Interviewer: The target is a bacterial HAD family hydrolase: MKKLLIALDYDGTYTEDTKLWDAFIALATRAGHRVICCMMRYEDTEGDEVKDLLRGKVERIFFAGRKNKIEALGTHEIFPDIWIDDAPHWIFDDAI

The starting nanobody, numbered sequentially along its chain, is: QVQLVESGGGLVQAGGSLRLSCAASGFTGEILIVYWYRQAPGKEREWVAAIFLLTDGTRYADSVKGRFTISRDNAKNTVYLQMNSLKPEDTAVYYCNVLAVDDDDILHDYWGQGTQVTVSA

Where do they meet?

Designer: Mainly on a target helix, where Ala23, Ala26 and Leu27 lie between charged Lys19 and Asp22 at one end and Arg30 at the other. The binder also reaches the target's Asp52, Leu53, Gly56 and Lys57. Every structure and outcome here is computed, with no experimental check.

Interviewer: The first step changes the binder's CDR1 with E30R and I33T. Glu30 forms a salt bridge with target Arg30, and Ile33 rests against target Asp22 and Ala26. What happens?

Designer: Predicted affinity falls sharply, and no reliable pose emerges. Arginine facing arginine probably repels, while threonine offers less nonpolar surface.

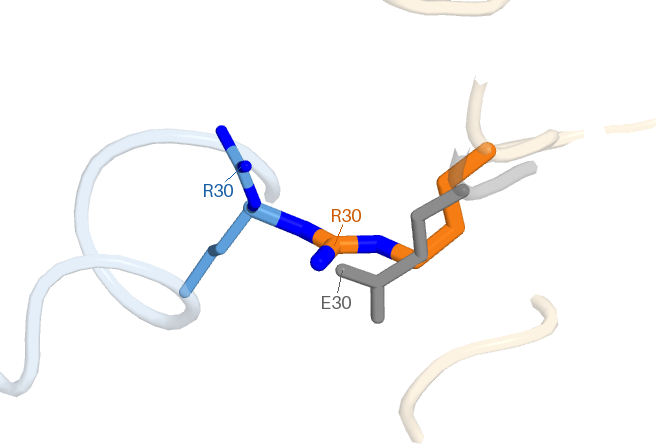
E30R beside target Arg30, with the old side chain gray, the new one orange and the target blue. Only one of the repeated predictions is pictured each time, with dashes for its possible hydrogen bonds; the description keeps to bonds found in a majority of the models.

Interviewer: What about T58D and L107N? Thr58 in CDR2 has no lasting target contact, while Leu107 in CDR3 lies on target Leu27.

Designer: This is expected to be a weaker binder, with an uncertain pose. Asparagine may suit a leucine neighbor poorly, though the added charge could also matter.

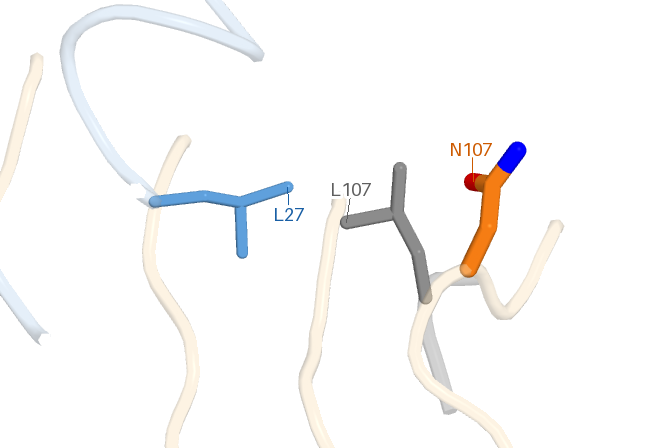
L107N with target Leu27.

Interviewer: And T58Q with N97D? Asn97 in CDR3 hydrogen-bonds to target Lys19.

Designer: Predicted affinity rises, making this the parent sequence. Asp97 forms a salt bridge with that lysine, the likely benefit, though Gln58, still without steady contact, may contribute. Binder Arg59 loses a backbone hydrogen bond to target Leu53 and approaches the like-charged target Arg55.

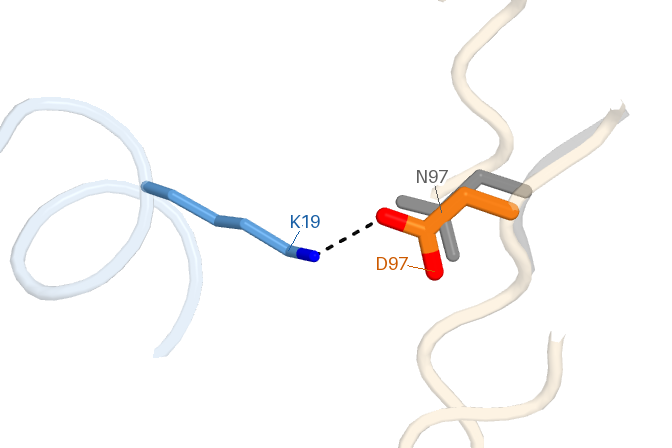
N97D with target Lys19.

Interviewer: Next come F52W and H108Y. Phe52 in CDR2 touches target Asp22 and Lys57; His108 in CDR3 has no regular partner.

Designer: The pair lowers predicted affinity. Trp52 touches the same residues and Tyr108 finds no partner, so the contacts don't explain it.

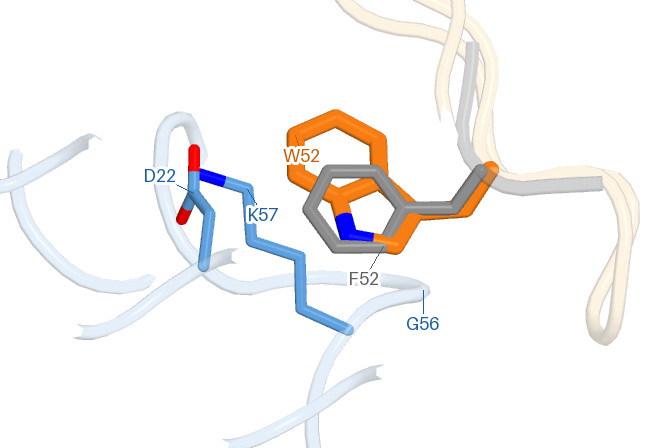
F52W with target Asp22, Gly56 and Lys57.

Interviewer: How about V34M and D105G? Val34 in CDR1 makes no steady target contact, and Asp105 in CDR3 pairs with target Arg30.

Designer: Weaker binding is expected, and the placement is unreliable. Glycine removes the charge and may loosen the loop; methionine could disturb the nanobody's interior.

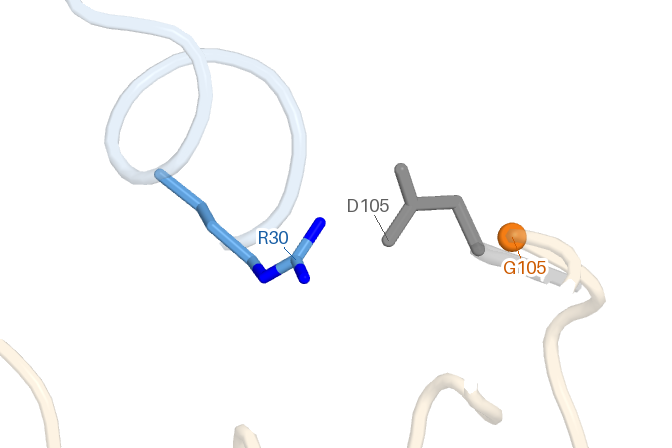
D105G with target Arg30.

Interviewer: Then I31G and D97N? Ile31 in CDR1 has no consistent target contact, while Asp97 bridges to target Lys19.

Designer: Predicted affinity falls. Asn97 returns to a hydrogen bond, and Gly31 has no partner. Binder Phe52 gains target Ile25 and Ala26, while binder Arg59 trades one positive target neighbor, Arg55, for another, Lys57. The result fits a preference for charge at 97, though glycine's flexibility may also cost something.

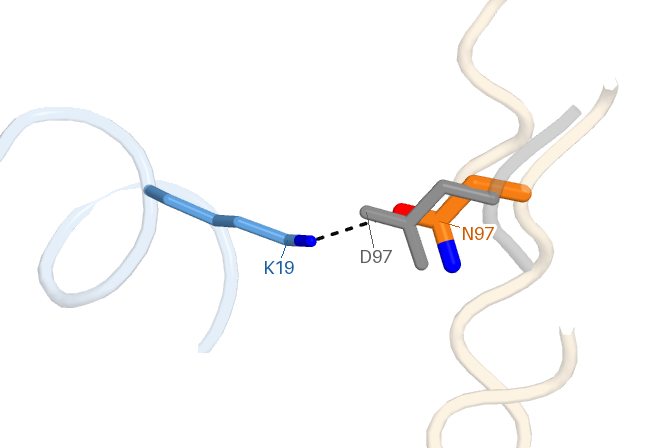
D97N with target Lys19.

Interviewer: What do E30I and I33V do? The old residues meet target Arg30, and target Asp22 and Ala26, respectively.

Designer: They give a weaker predicted binder with no dependable pose. Isoleucine cannot make the salt bridge and valine has less reach, so either could be responsible.

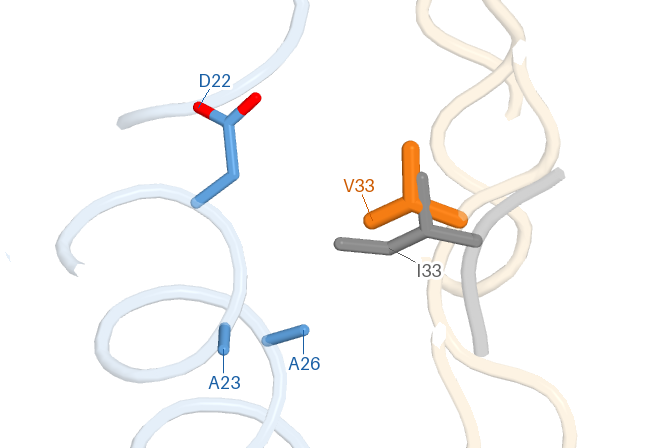
I33V with target Asp22, Ala23 and Ala26.

Interviewer: Consider E30P and L54D. Glu30 has its salt bridge, and Leu54 in CDR2 leans on target Thr29 and Arg30.

Designer: Predicted affinity drops steeply, leaving the pose unresolved. Proline removes the acid and constrains the backbone, while aspartate may be costly to shield from water. Every replacement of Glu30 so far fares badly, but always alongside another change.

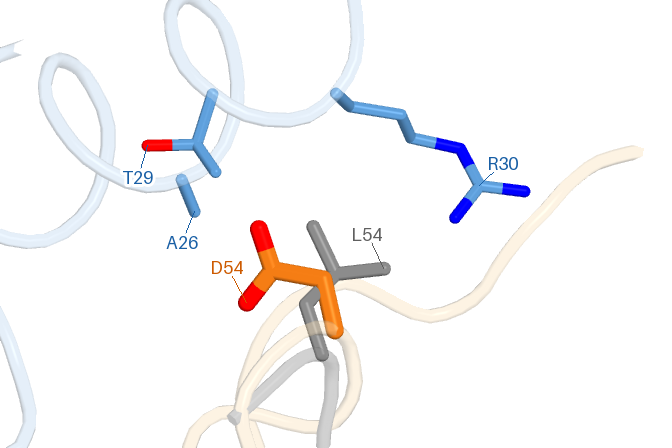
L54D with target Ala26, Thr29 and Arg30.

Interviewer: And L32E with L107I? Leu32 in CDR1 covers target Ala26 and Leu27; Leu107 now only grazes target Ala23 and Leu27.

Designer: A much weaker binder is expected, without a trustworthy pose. Putting a charge against that nonpolar patch seems the larger disruption, though isoleucine's different branching may count.

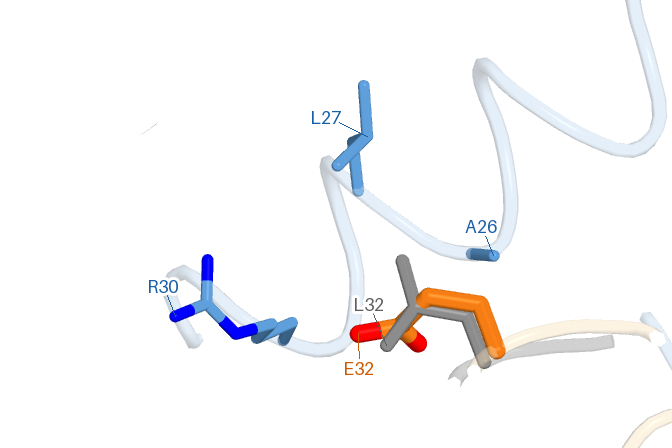
L32E with target Ala26, Leu27 and Arg30.

Interviewer: Suppose the changes are L32Q and F52W, replacing that same leucine and the ring against target Asp22 and Lys57.

Designer: Predicted affinity falls a long way, and the pose is again doubtful. Glutamine is neutral, so polarity itself may be unwelcome at 32, though tryptophan's share is unknown.

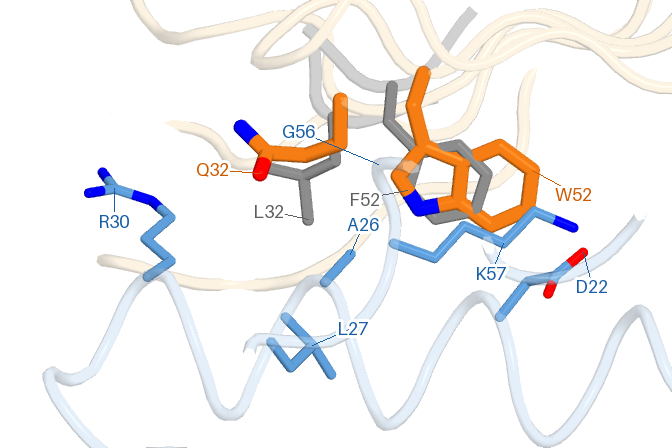
F52W and L32Q with target Asp22, Ala26, Leu27, Arg30, Gly56 and Lys57.

Interviewer: What of T55I and D97L? Thr55 in CDR2 hydrogen-bonds to the backbone of target Gly56, and Asp97 pairs with target Lys19.

Designer: Binding is expected to be far weaker, with no settled placement. Neither new side chain can hydrogen-bond, and leucine may leave the lysine's charge poorly compensated.

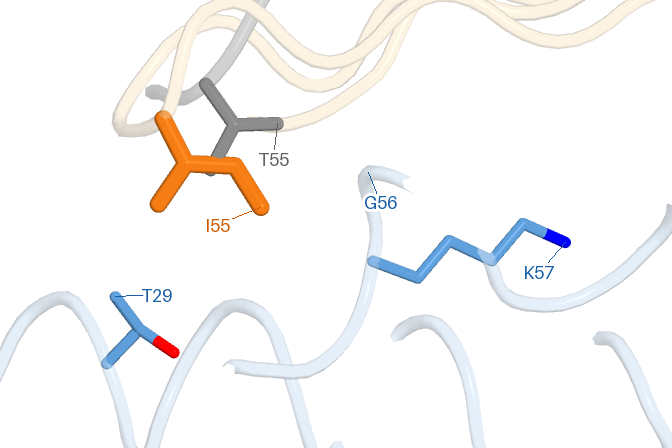
T55I with target Thr29, Gly56 and Lys57.

Interviewer: Now F52W and R59Y. Phe52 touches target Asp22 and Lys57. Arg59 in CDR2 lies against target Asp52 and Leu53, hydrogen-bonds to the former's backbone and sits near target Arg55.

Designer: Predicted affinity rises greatly, and this becomes the parent sequence. Trp52 adds target Ile25 and Ala26. Tyr59 rests on target Lys57 and hydrogen-bonds to the backbone of target Arg55. Broader packing and relief of charge repulsion probably outweigh the contacts binder Ile33, Leu54 and Thr55 lose with target Ala26, Arg30 and Gly56, respectively. Tryptophan's earlier pairings fare poorly, so its value may depend on its partner.

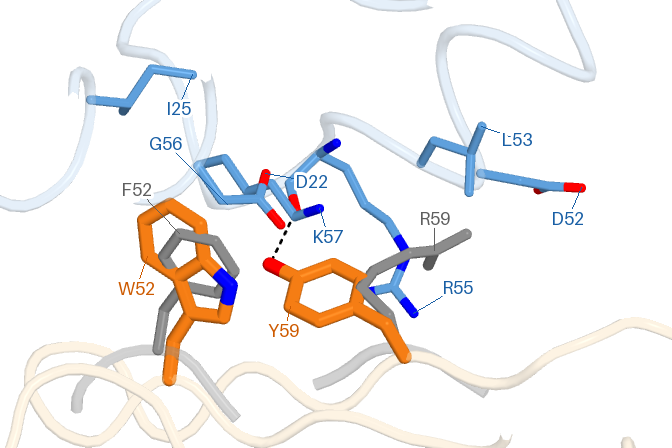
R59Y and F52W with target Asp22, Ile25, Asp52, Leu53, Arg55, Gly56 and Lys57.

Interviewer: How do L54S and Q58A fare? Leu54 now just brushes target Arg30, and Gln58 has no steady contact.

Designer: The result is expected to be a stronger binder and is the new parent sequence. Neither new residue holds the target. The binder's framework Trp47 gains target Leu53, while binder Leu32 loses target Ala26 and binder Val101 eases off target Arg30. Smaller side chains may let CDR2 settle differently, but the contacts offer no clear explanation.

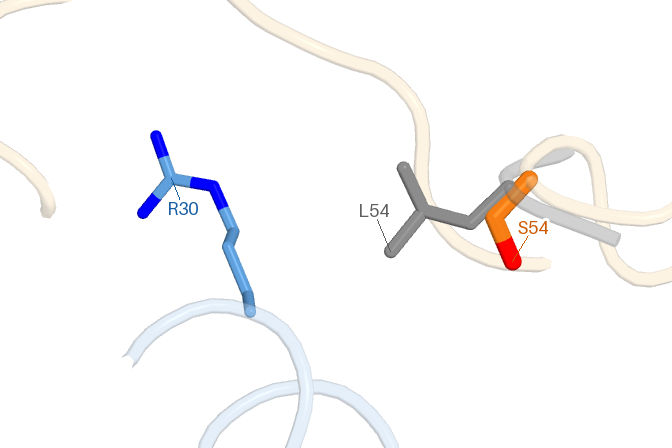
L54S with target Arg30.

Interviewer: Take V101L and D105F in CDR3. Val101 skims target Leu27 and Arg30, and Asp105 bridges to that arginine.

Designer: Predicted affinity falls heavily. Leu101 meets target Leu27, but Phe105 finds no steady partner. Binder Trp47 and Tyr59 lose target Leu53, and the tyrosine's hydrogen bond moves to target Gly56. As with glycine at 105, the missing salt bridge is a likely cause.

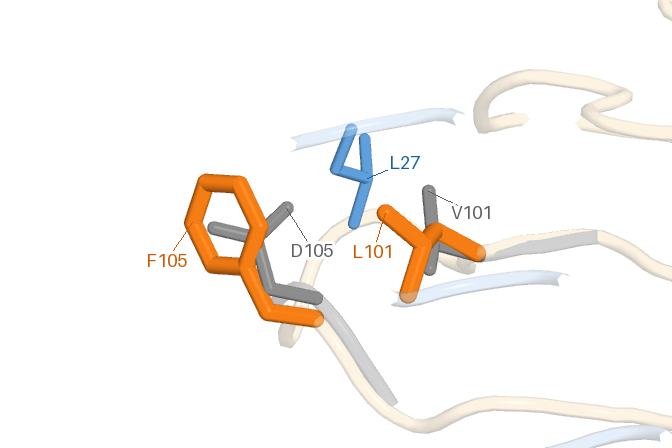
V101L and D105F with target Leu27, the old binder overlaid on the new pose.

Interviewer: And D97Q with D109E? Both CDR3 aspartates form salt bridges with target Lys19.

Designer: That makes a weaker predicted binder. Glu109 keeps its bridge, but Gln97 hardly reaches the lysine, suggesting again that a neutral residue serves less well there.

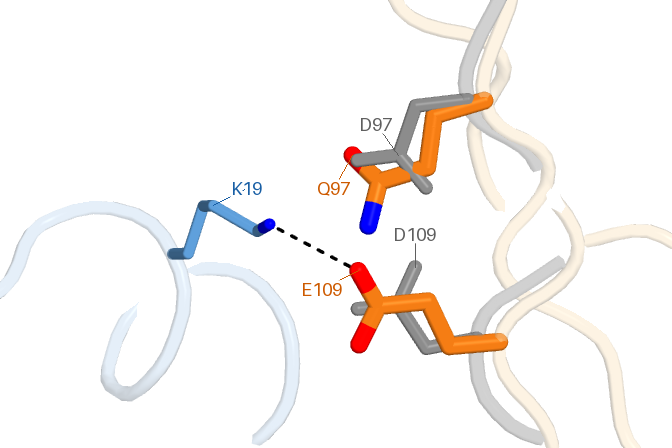
D109E and D97Q with target Lys19.

Interviewer: What about W52F and Y59R? Trp52 spans target Asp22, Ile25, Ala26 and Lys57. Tyr59 contacts target Leu53, Lys57 and the backbone of Arg55.

Designer: The reversal brings a large fall in predicted affinity. Phe52 loses target Ile25 and Ala26, and binder Trp47 loses target Leu53. Arg59 makes backbone hydrogen bonds but again sits near target Arg55's positive charge. Several older contacts return, apparently without compensating, which supports the aromatic pair.

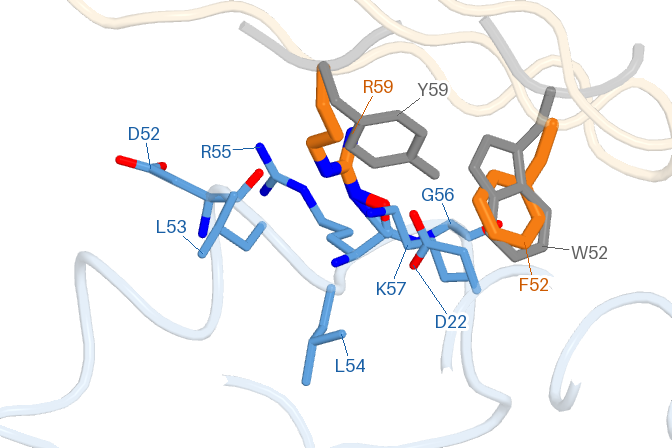
Y59R and W52F with target Asp22, Asp52, Leu53, Leu54, Arg55, Gly56 and Lys57.

Interviewer: And W52F with V101L, keeping Tyr59? Trp52 has that broad footprint, while Val101 lightly touches target Leu27 and Arg30.

Designer: Predicted affinity falls. Leu101 presses on both neighbors, but Phe52 again misses target Ile25 and Ala26. Binder Leu99 shifts from target Ala23 to Lys19, and binder Leu107 leaves target Leu27. Either the smaller ring or crowding in CDR3 could explain it.

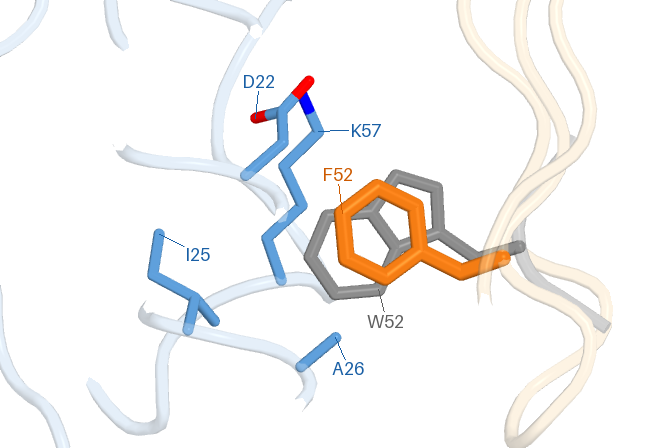
W52F with target Asp22, Ile25, Ala26 and Lys57.

Interviewer: What follows from Y35E and D105E? Tyr35 in CDR1 lies along target Lys19 and hydrogen-bonds to target Asp22. Asp105 pairs with target Arg30.

Designer: It is expected to bind more weakly. Glu105 keeps the salt bridge. Glu35 gains one with target Lys19 but sits near negative target Asp22; that repulsion and the lost ring probably outweigh the gain.

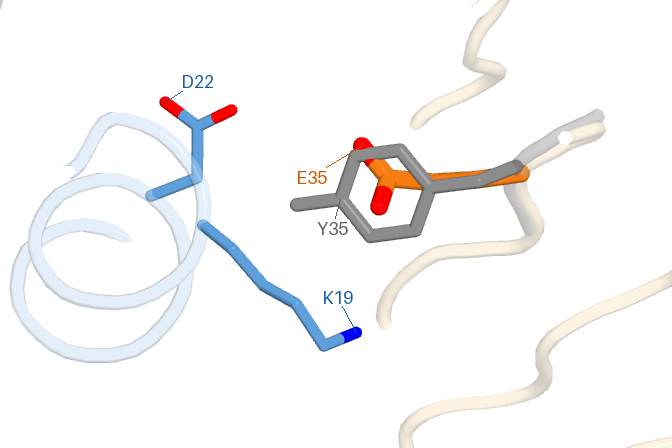
Y35E with target Lys19 and Asp22.

Interviewer: Which design comes out best?

Designer: The parent sequence carrying F52W, L54S, T58A, R59Y and N97D. It has a confidently modelled interface and is expected to bind far more strongly than the start: QVQLVESGGGLVQAGGSLRLSCAASGFTGEILIVYWYRQAPGKEREWVAAIWLSTDGAYYADSVKGRFTISRDNAKNTVYLQMNSLKPEDTAVYYCDVLAVDDDDILHDYWGQGTQVTVSA

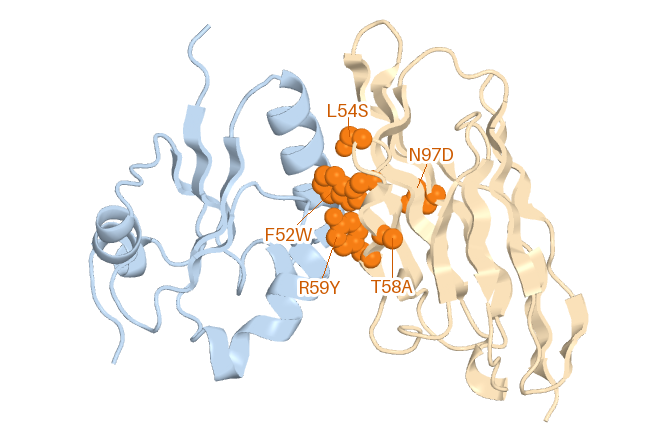
The final complex, with the target pale blue, the binder pale orange and side chains that differ from the start as orange spheres.

Interviewer: What does this target want from a binder?

Designer: The predictions favor acids at both ends of the helix: binder Asp97 and Asp109 for target Lys19, and binder Glu30 and Asp105 for target Arg30. Between them, they favor nonpolar binder residues Leu32, Ile33, Leu99 and Leu107, with Tyr35 hydrogen-bonding to target Asp22.

Beside that, binder Trp52 and Tyr59 together cover target Ile25, Ala26, Leu53 and Lys57. Framework Trp47 and Lys65 meet target Leu53 and Asp52, and binder positions 54 and 58 can stay small.

The predictions argue against removing those acids, making binder position 32 polar, or placing like charges beside target Asp22, Arg30 or Arg55. Since the changes come in pairs, each single-position preference remains an inference.